Side-chain replacements in a nanobody against a bacterial GyrI-like protein

The target is a bacterial GyrI-like small molecule binding domain-containing protein: MKKVDYRKDFKELYLPKETPVIINVPELPFIYVDGEGDPNKEGFQKDTELLYALSYGARMSYKWPDPPAGWYEYTVFPLEGVWDLVDKGVSHLDKDNLKYRLMIRQPDFLDRTLYEGIAAEVARKKKLQTEKAVFGSFTEGLVCQMLHKGSYDTESRSFGIMEEFCRTNGYERLEKTHREIYLSDPRKTKEEDLKTVLRFRIIKKGI

The starting nanobody, numbered sequentially along its chain, is: QVQLQESGGGLVQPGGSLRLSCAASGTSDDFDEMGWYRQAPGKERELVASIPMFGYLLYAESVEGRFTISRDNVKNTLYLQMNSLKPEDTAMYYCRDDFHDSWGQGTQVTVSS

In silico complex, binder last:
């Protein structure tokens, strides 16, 4: 039985090169949590814990007395963050001024009914407040993306390369928000070896 | 190819403790979904505990509160601390690296008086 692995089955989305590329991202289902503040503080860690608890609830649902009929084996998708500023008049260097949507993509067998069952089970067994999490779908559409190797603090270099690539090819960045897809765990991986997919939405320049 | 070597199994009385170790060697890739599995006689292998990413810890319901999984990234070693052991914990315990689909040879844990 084939295991679905995002690193093998969805390379175009998750394994770009260290050079920019323009792709179309289709509608994808997610569990997500909105939050604010410094990602090095407890709030971000709690939001991440909630997303993983729910995502592994879906991954392990084959063990339920009445397991979902469409369940298949898969690797849990990577953590993603969509980043913006709380107060656009305050510097992005003030990490307390950051806001985020943390997200984990979900398999196609997860529907509203199964999600609600997972959320109830996680709330009961893990003593987590699951009401903060939302199950929903998003279509990013046309984006520029690039693999960033190195610390998160050096991402501005990669964004510069991506923005120049877009200008040269007749596109412009649609908005200042961006998506990060975390391919490595900073608790286990040295800063210079971190791998993060950077992505932002674009629009083709008009006539 | 990742190579996994388990150790630390043995015979212990109910209520006792054991600490399993899994030394990993081979490719330089991170161990994304490392975990401990067990197989009792006549049963299929089941997940006991794993460490996916970002500090999340996953435990089977039957062991939660009694077992603790941890990882030493310097030694590339995965641990399973097993406390308050019960006869139902008797099994061959396997370390797995999910990314490389690699298994250790196993270490026997026997809980009996």
């Amino acid at each position: 039985m084939k295991k679905v692995d995002y690193r093998k089955d969805f390379k175009e989305l998750y394994l770009p090169k260290e050079t920019p590329v323009i792709i179309n991202v289709p509608e994808l289902p997610f569990i997500y949590v909105d939050g604010e503040g410094d990602p090095n503080k407890e709030g971000f860690q709690k939001d991440t814990e909630l997303l993983y608890a729910l995502s592994y609830g879906a991954r392990m649902s084959y063990k339920w007395p009445d397991p979902p009929a469409g369940w298949y084996e898969y690797t849990v998708f990577p953590l993603e963050g969509v980043w913006d500023l709380v107060d656009k008049g305050v510097s992005h260097l003030d990490k307390d001024n950051l806001k985020y949507r943390l997200m984990i993509r979900q398999p196609d067998f997860l529907d509203r009914t199964l999600y609600e069952g997972i959320a109830a089970e996680v709330a009961r067994k893990k003593k987590l407040q699951t009401e903060k999490a939302v199950f929903g779908s998003f279509t990013e559409g046309l984006v520029c993306q690039m693999l960033h190797k190195g610390s998160y603090d050096t991402e501005s270099r990669s964004f510069g390369i991506m923005e120049e690539f877009c200008r040269t090819n007749g596109y412009e960045r649609l908005e200042k928000t961006h998506r990060e897809i975390y391919l490595s765990d900073p608790r286990k991986t040295k800063e210079e070896d971190l791998k993060t997919v950077l992505r932002f939405r674009i629009i083709k320049k008009g006539i | 190819q990742v190579q996994l070597q388990e150790s630390g199994g043995g015979l212990v009385q109910p209520g006792g403790s054991l600490r399993l170790s899994c030394a990993a060697s081979g490719t330089s890739d991170d161990f994304d979904e490392m975990g401990w599995y067990r197989q009792a006689p006549g049963k299929e292998r089941e997940l006991v505990a794993s460490i996916p990413m970002f500090g999340y810890l996953l435990y089977a319901e039957s062991v939660e509160g009694r077992f603790t999984i941890s990882r030493d990234n310097v030694k590339n070693t995965l641990y399973l601390q097993m406390n308050s052991l019960k006869p139902e914990d008797t099994a061959m315990y396997y370390c797995r690296d999910d990314f490389h689909d690699s298994w250790g040879q196993g270490t026997q844990v026997t809980v009996s008086s």

All structures and effects on binding described here are computed predictions, not measurements.

1. With p.Gly55Asp/p.Phe99Tyr, predicted affinity falls relative to the starting design, which remains the incumbent. In CDR2, Gly55 only grazes the target, whereas Asp55 forms a salt bridge with target Arg187 but sits near the like-charged target Asp185. In CDR3, Tyr99 keeps the packing on target Arg7 and adds packing and a backbone hydrogen bond with target Lys8. Charge repulsion and the loss of binder Phe54's backbone hydrogen bond to Arg187 may outweigh these gains.

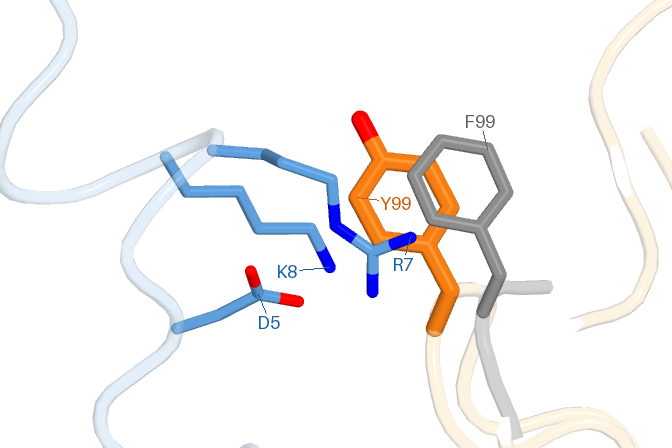
Position 99 in p.Phe99Tyr, with the old side chain gray, the new one orange, and target Asp5, Arg7 and Lys8 blue. The close-ups each come from a single predicted structure, whose polar contacts are dashed; a bond that most other predictions lack is treated as absent in the text.

2. The combination p.Pro52Gly/p.Met53Pro/p.Gly55Asp/p.Phe99Tyr is predicted to be advantageous and becomes the incumbent. In CDR2, Gly52 gives up proline's contacts with target Tyr56 and Lys188 almost entirely, and position 53 moves from target Ser184 and Asp185 to target Tyr52. Binder Glu33 gains a salt bridge with target Arg59. Since the last two replacements also occur in variant 1, the difference lies in the Gly52–Pro53 pair, which probably reshapes the loop.

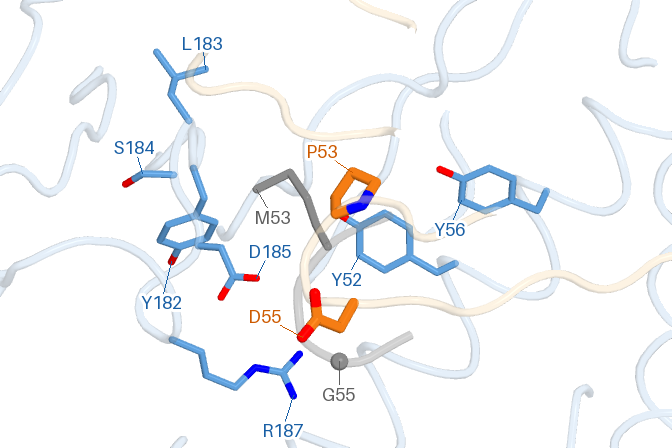
Replacements p.Met53Pro/p.Gly55Asp, with target Tyr52, Tyr56, Tyr182 to Asp185, and Arg187.

3. Predicted affinity falls with p.Asp32Arg/p.Leu57Val, and the incumbent stays. Asp32 in CDR1 lightly touches target Arg7, as Leu57 in CDR2 does target Lys126, and neither new residue holds a steady contact. An arginine near Arg7 may be repelled, but such faint contacts explain little.

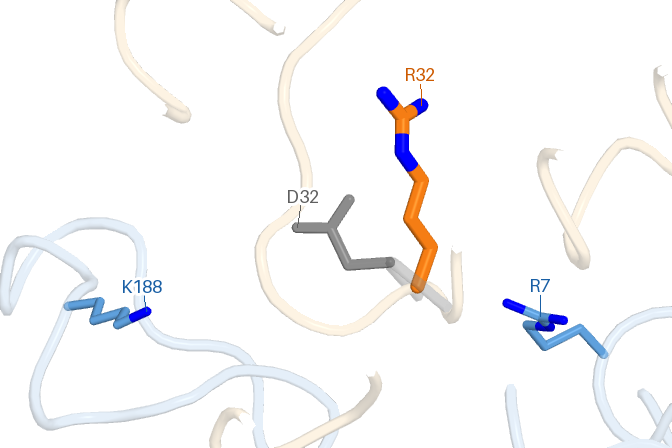
Replacement p.Asp32Arg, with target Arg7 and Lys188.

4. On its own, p.Asp101Glu raises predicted affinity and is carried forward. Asp101 in CDR3 has no stable partner, while Glu101 rests against target Lys3 and forms a salt bridge with target Lys8. One extra methylene apparently brings the same charge within reach of the target's basic N-terminal region.

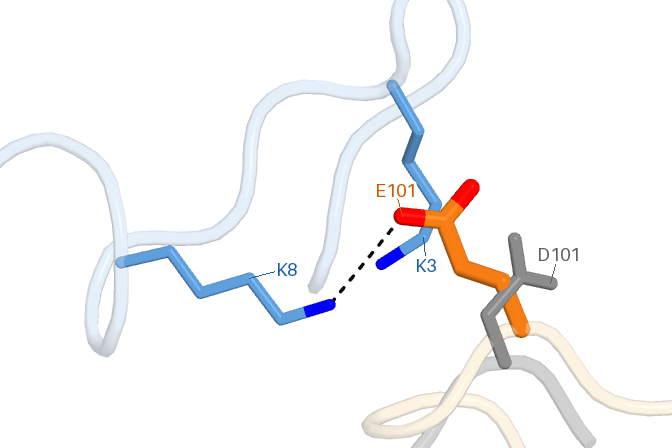
Replacement p.Asp101Glu, with target Lys3 and Lys8.

5. The pair p.Gly52Asp/p.Tyr99Ser is predicted to be severely damaging and is dropped. No reliable binding pose emerges, so the new contacts are unknown. Serine lacks the ring that lies against target Arg7 and Lys8, and aspartate puts a charge where glycine brushes target Tyr56. Either could be responsible.

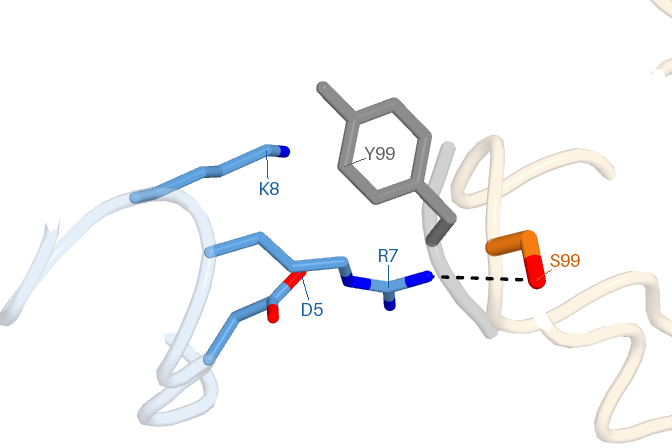
Replacement p.Tyr99Ser, with target Asp5, Arg7 and Lys8.

6. Under p.Phe54Asp/p.Glu101Gln, predicted affinity falls sharply, leaving the incumbent in place. The complex cannot be modelled with confidence. In the incumbent, Phe54 of CDR2 nestles among target Tyr52, Leu79, Asp185 and Pro186, a largely nonpolar site that seems ill suited to a small acid. Glutamine at 101 also removes the charge that pairs with target Lys8.

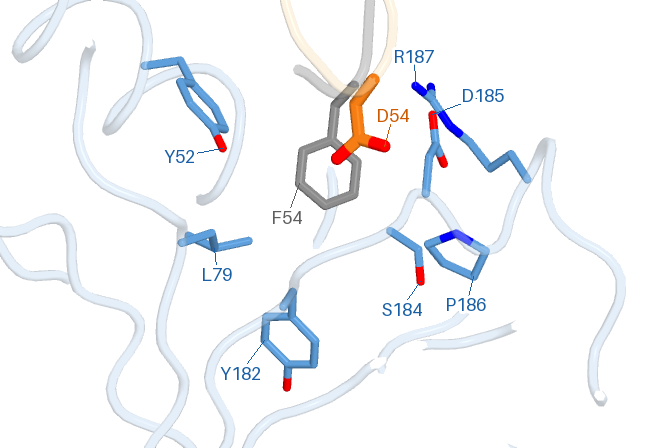
Replacement p.Phe54Asp, laid onto the earlier design's pose, with target Tyr52, Leu79, Tyr182 and Ser184 to Arg187.

7. Replacement p.Asp98Trp is predicted to be tolerated, with no clear gain, and is not kept. Asp98 in CDR3 forms salt bridges with target Lys3 and Arg7 but lies near target Asp5. Tryptophan retains the hydrogen bonds to target Lys3 and Thr75 and packs against both, as well as target Arg59 and Glu73. Binder Glu101 switches its salt bridge from Lys8 to Lys3. Broader packing and relief from repulsion seem to offset the lost charge pairs.

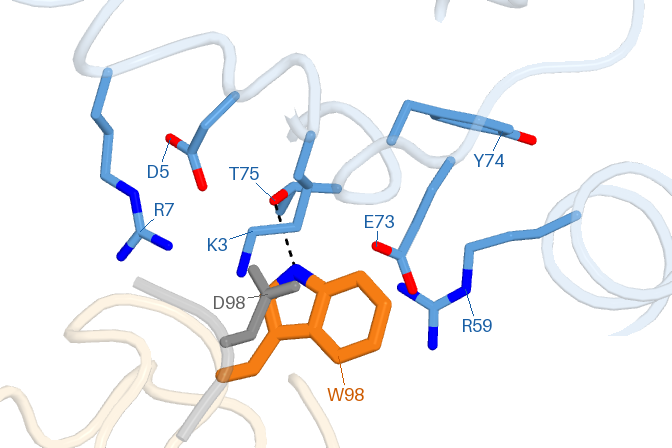
Replacement p.Asp98Trp, with target Lys3, Asp5, Arg7, Arg59 and Glu73 to Thr75.

8. With p.Asp32Ser, predicted affinity falls, so aspartate stays. In the current incumbent Asp32 forms a salt bridge with target Arg7, which serine scarcely reaches. Binder Asp29 picks up that arginine, but binder Asp98 loses it and Glu101 no longer packs on target Lys3. Together with variant 3, this suggests that an acid at 32 helps organize the charged contacts.

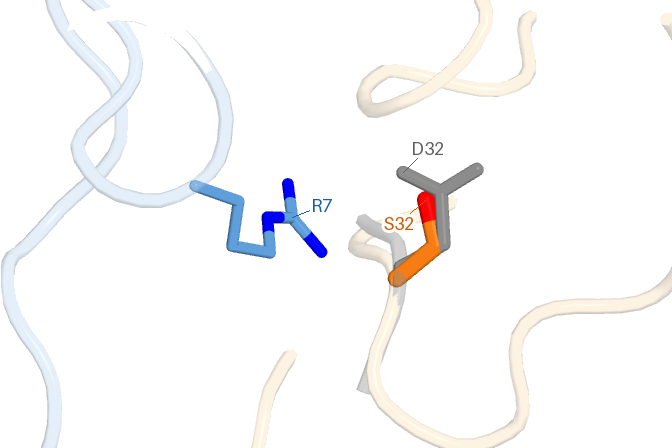
Replacement p.Asp32Ser, with target Arg7.

9. For p.Ser28Ile/p.Ser50Ile, predicted affinity rises, making this the new incumbent. Neither serine has a steady target contact. Ile28 in CDR1 still has none, while Ile50 in CDR2 packs against target Tyr56. A branched hydrocarbon suits an aromatic face, so Ile50 is the likelier contributor, although neither replacement is tested alone.

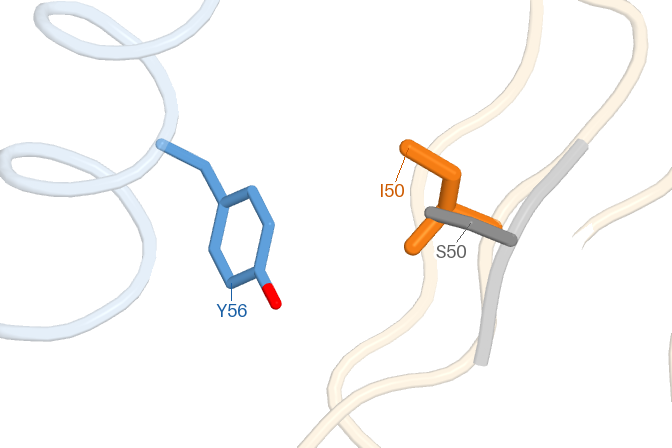
Replacement p.Ser50Ile, with target Tyr56.

10. The variant p.Glu33Gln/p.Tyr56Phe is predicted to be highly damaging and is set aside. Gln33 in CDR1 preserves the hydrogen bond and packing with target Tyr56 but loses the salt bridge to target Arg59. In CDR2, Phe56 touches the same residues as the tyrosine it replaces: target Tyr52, Ala53 and Tyr56. Binder Asp98 also loses its bonds to target Arg7 and Thr75. The missing charge is the more visible cause, though the missing hydroxyl may matter too.

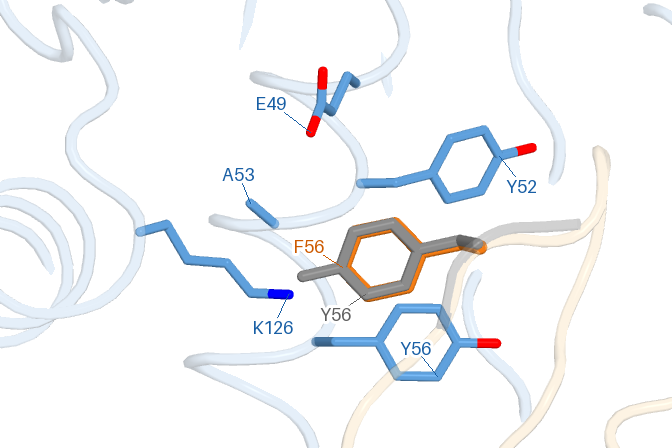
Binder replacement p.Tyr56Phe, with target Glu49, Tyr52, Ala53, Tyr56 and Lys126.

11. Predicted affinity falls steeply with p.Asp30Pro/p.Ile50Ser/p.Phe54Tyr/p.Leu58Ile, and none is retained. Pro30 in CDR1 still touches target Lys188. In CDR2, Ser50 loses target Tyr56, Tyr54 keeps most of phenylalanine's contacts but not target Thr48, and position 58 shifts from target Met60 to target Tyr56. Binder Glu33 loses its hydrogen bond to target Tyr56, and binder Arg96 its salt bridge to target Glu73. Several small losses may be adding up.

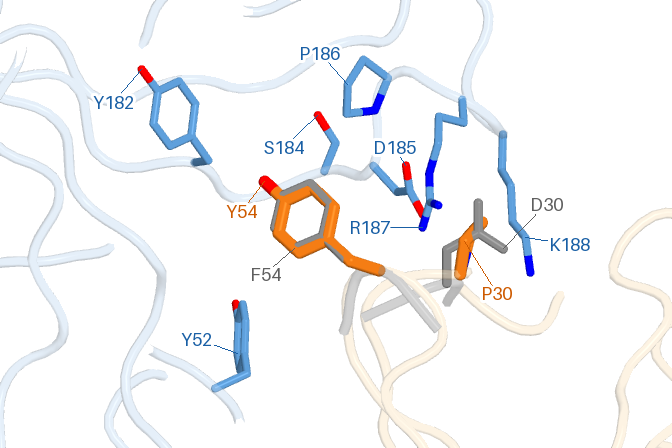
Replacements p.Phe54Tyr/p.Asp30Pro, with target Tyr52, Tyr182 and Ser184 to Lys188.

12. The set p.Glu33Tyr/p.Phe54Ser/p.Tyr56Asn/p.Tyr99Trp is predicted to be very damaging, and the incumbent holds. No trustworthy pose is found. Small polar residues replace the CDR2 rings that flank target Tyr52, the acid paired with target Arg59 disappears, and a bulkier ring takes the position beside target Arg7 and Lys8. Their separate effects cannot be distinguished.

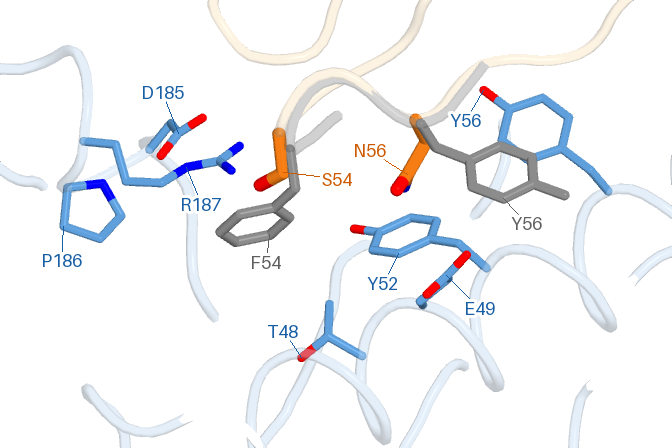
Replacements p.Phe54Ser/p.Tyr56Asn, laid onto the earlier design's pose, with target Thr48, Glu49, Tyr52, Tyr56 and Asp185 to Arg187.

13. With p.Phe54Arg/p.Tyr56Ile, predicted affinity falls markedly, and the variant is discarded. Arg54 still reaches target Tyr52 and Leu79, but loses target Thr48 and Asp185 and brings a positive charge near target Arg187. Ile56 keeps both target tyrosines but loses target Ala53. Reduced packing and repulsion plausibly act together.

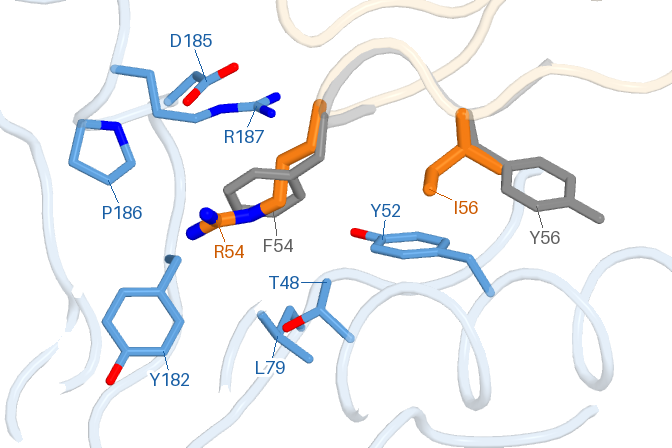
Replacements p.Phe54Arg/p.Tyr56Ile, with target Thr48, Tyr52, Leu79, Tyr182 and Asp185 to Arg187.

14. Replacement p.Phe31Tyr is predicted to be tolerated, leaving both the modelled affinity and the incumbent essentially unchanged. Phe31 in CDR1 lies along target Tyr182, Leu183, Ser184 and Asp185. Tyrosine loses the Asp185 contact but adds a hydrogen bond to the Tyr182 backbone, which may only repay the cost of removing water from its hydroxyl.

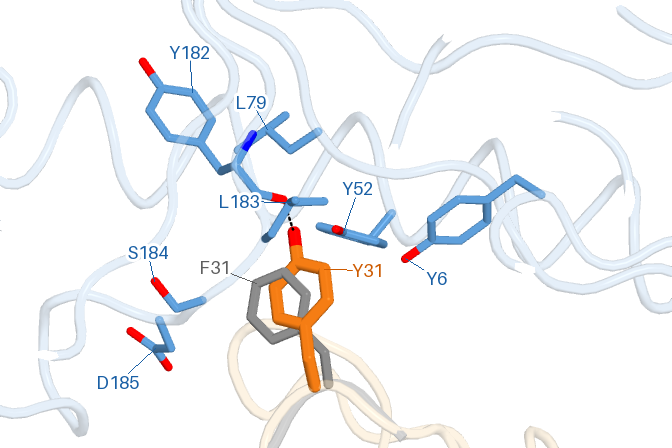
Replacement p.Phe31Tyr, with target Tyr6, Tyr52, Leu79 and Tyr182 to Asp185.

15. The pair p.Ile50Ser/p.Pro53Gly is predicted to be strongly damaging and is not adopted. Ser50 loses the packing on target Tyr56, and Gly53 merely skims target Tyr52, where proline sits snugly. Binder Glu33 also leaves target Tyr56, and Arg96 loses target Glu73. Adjacent glycines at 52 and 53 may additionally make CDR2 too flexible.

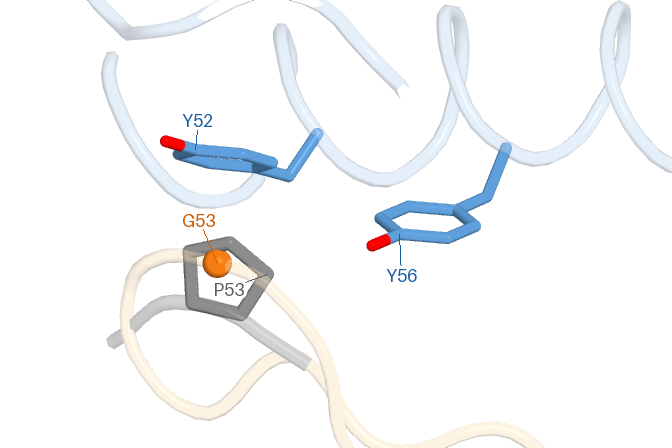
Replacement p.Pro53Gly, with target Tyr52 and Tyr56.

16. Predicted affinity falls a long way with p.Ile50Ser/p.Pro53Met/p.Asp55Gly/p.Glu101Asp, so the incumbent stands. All four restore starting residues. Met53 packs on target Tyr52 and Pro78, but Ser50 loses target Tyr56, Gly55 loses the salt bridge that Asp55 now makes with target Lys188, and Asp101 loses target Lys3 and Lys8. Binder Glu33 also parts from target Arg59. The result fits the lesson of variant 4, although the other reversions may contribute.

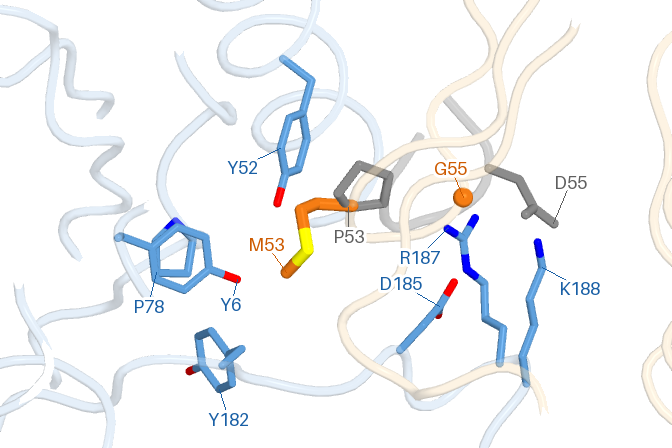
Replacements p.Pro53Met/p.Asp55Gly, with target Tyr6, Tyr52, Pro78, Tyr182, Asp185, Arg187 and Lys188.

The best design overall is variant 9, which carries p.Ser28Ile/p.Ser50Ile/p.Pro52Gly/p.Met53Pro/p.Gly55Asp/p.Phe99Tyr/p.Asp101Glu. Its interface is confidently modelled, and its predicted affinity is far above that of the start.

Its sequence is: QVQLQESGGGLVQPGGSLRLSCAASGTIDDFDEMGWYRQAPGKERELVAIIGPFDYLLYAESVEGRFTISRDNVKNTLYLQMNSLKPEDTAMYYCRDDYHESWGQGTQVTVSS

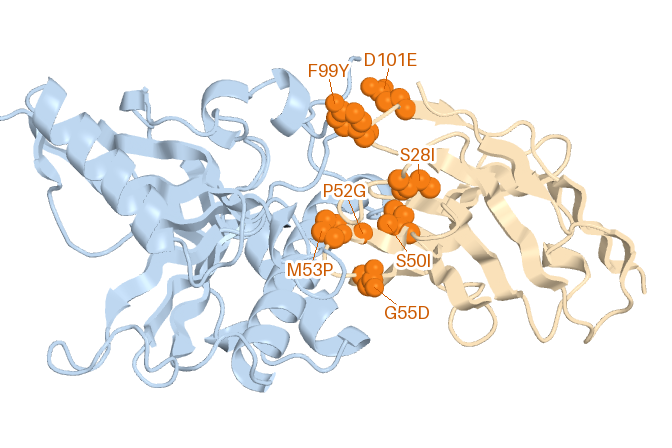
The whole final complex, with the target pale blue, the binder pale orange, and side chains that differ from the start as orange spheres.

Against this target, the predictions favor nonpolar and aromatic cover for the helix bearing target Tyr52, Tyr56 and Met60. Binder Ile50, Pro53, Phe54, Tyr56 and Leu58 supply it, with Gly52 preceding the proline. Phe54 also reaches target Leu79 and Asp185, while either phenylalanine or tyrosine at binder position 31 covers target Tyr182 to Ser184.

Around this core, the predictions favor acids facing the target's basic residues: binder Glu33 at Arg59, Asp55 at Lys188, Asp32 near Arg7 and the longer Glu101 at Lys8. Binder Tyr99 lies against target Arg7 and Lys8, Arg96 pairs with target Glu73, and position 98 accepts either aspartate or tryptophan.

The predictions disfavor removing the acid at binder position 32 or shortening the one at 101. They also caution against neutralizing Glu33 or Glu101, shrinking Ile50 or Tyr99, and putting small polar or charged residues in place of the CDR2 rings, although these warnings rest on variants with several replacements at once.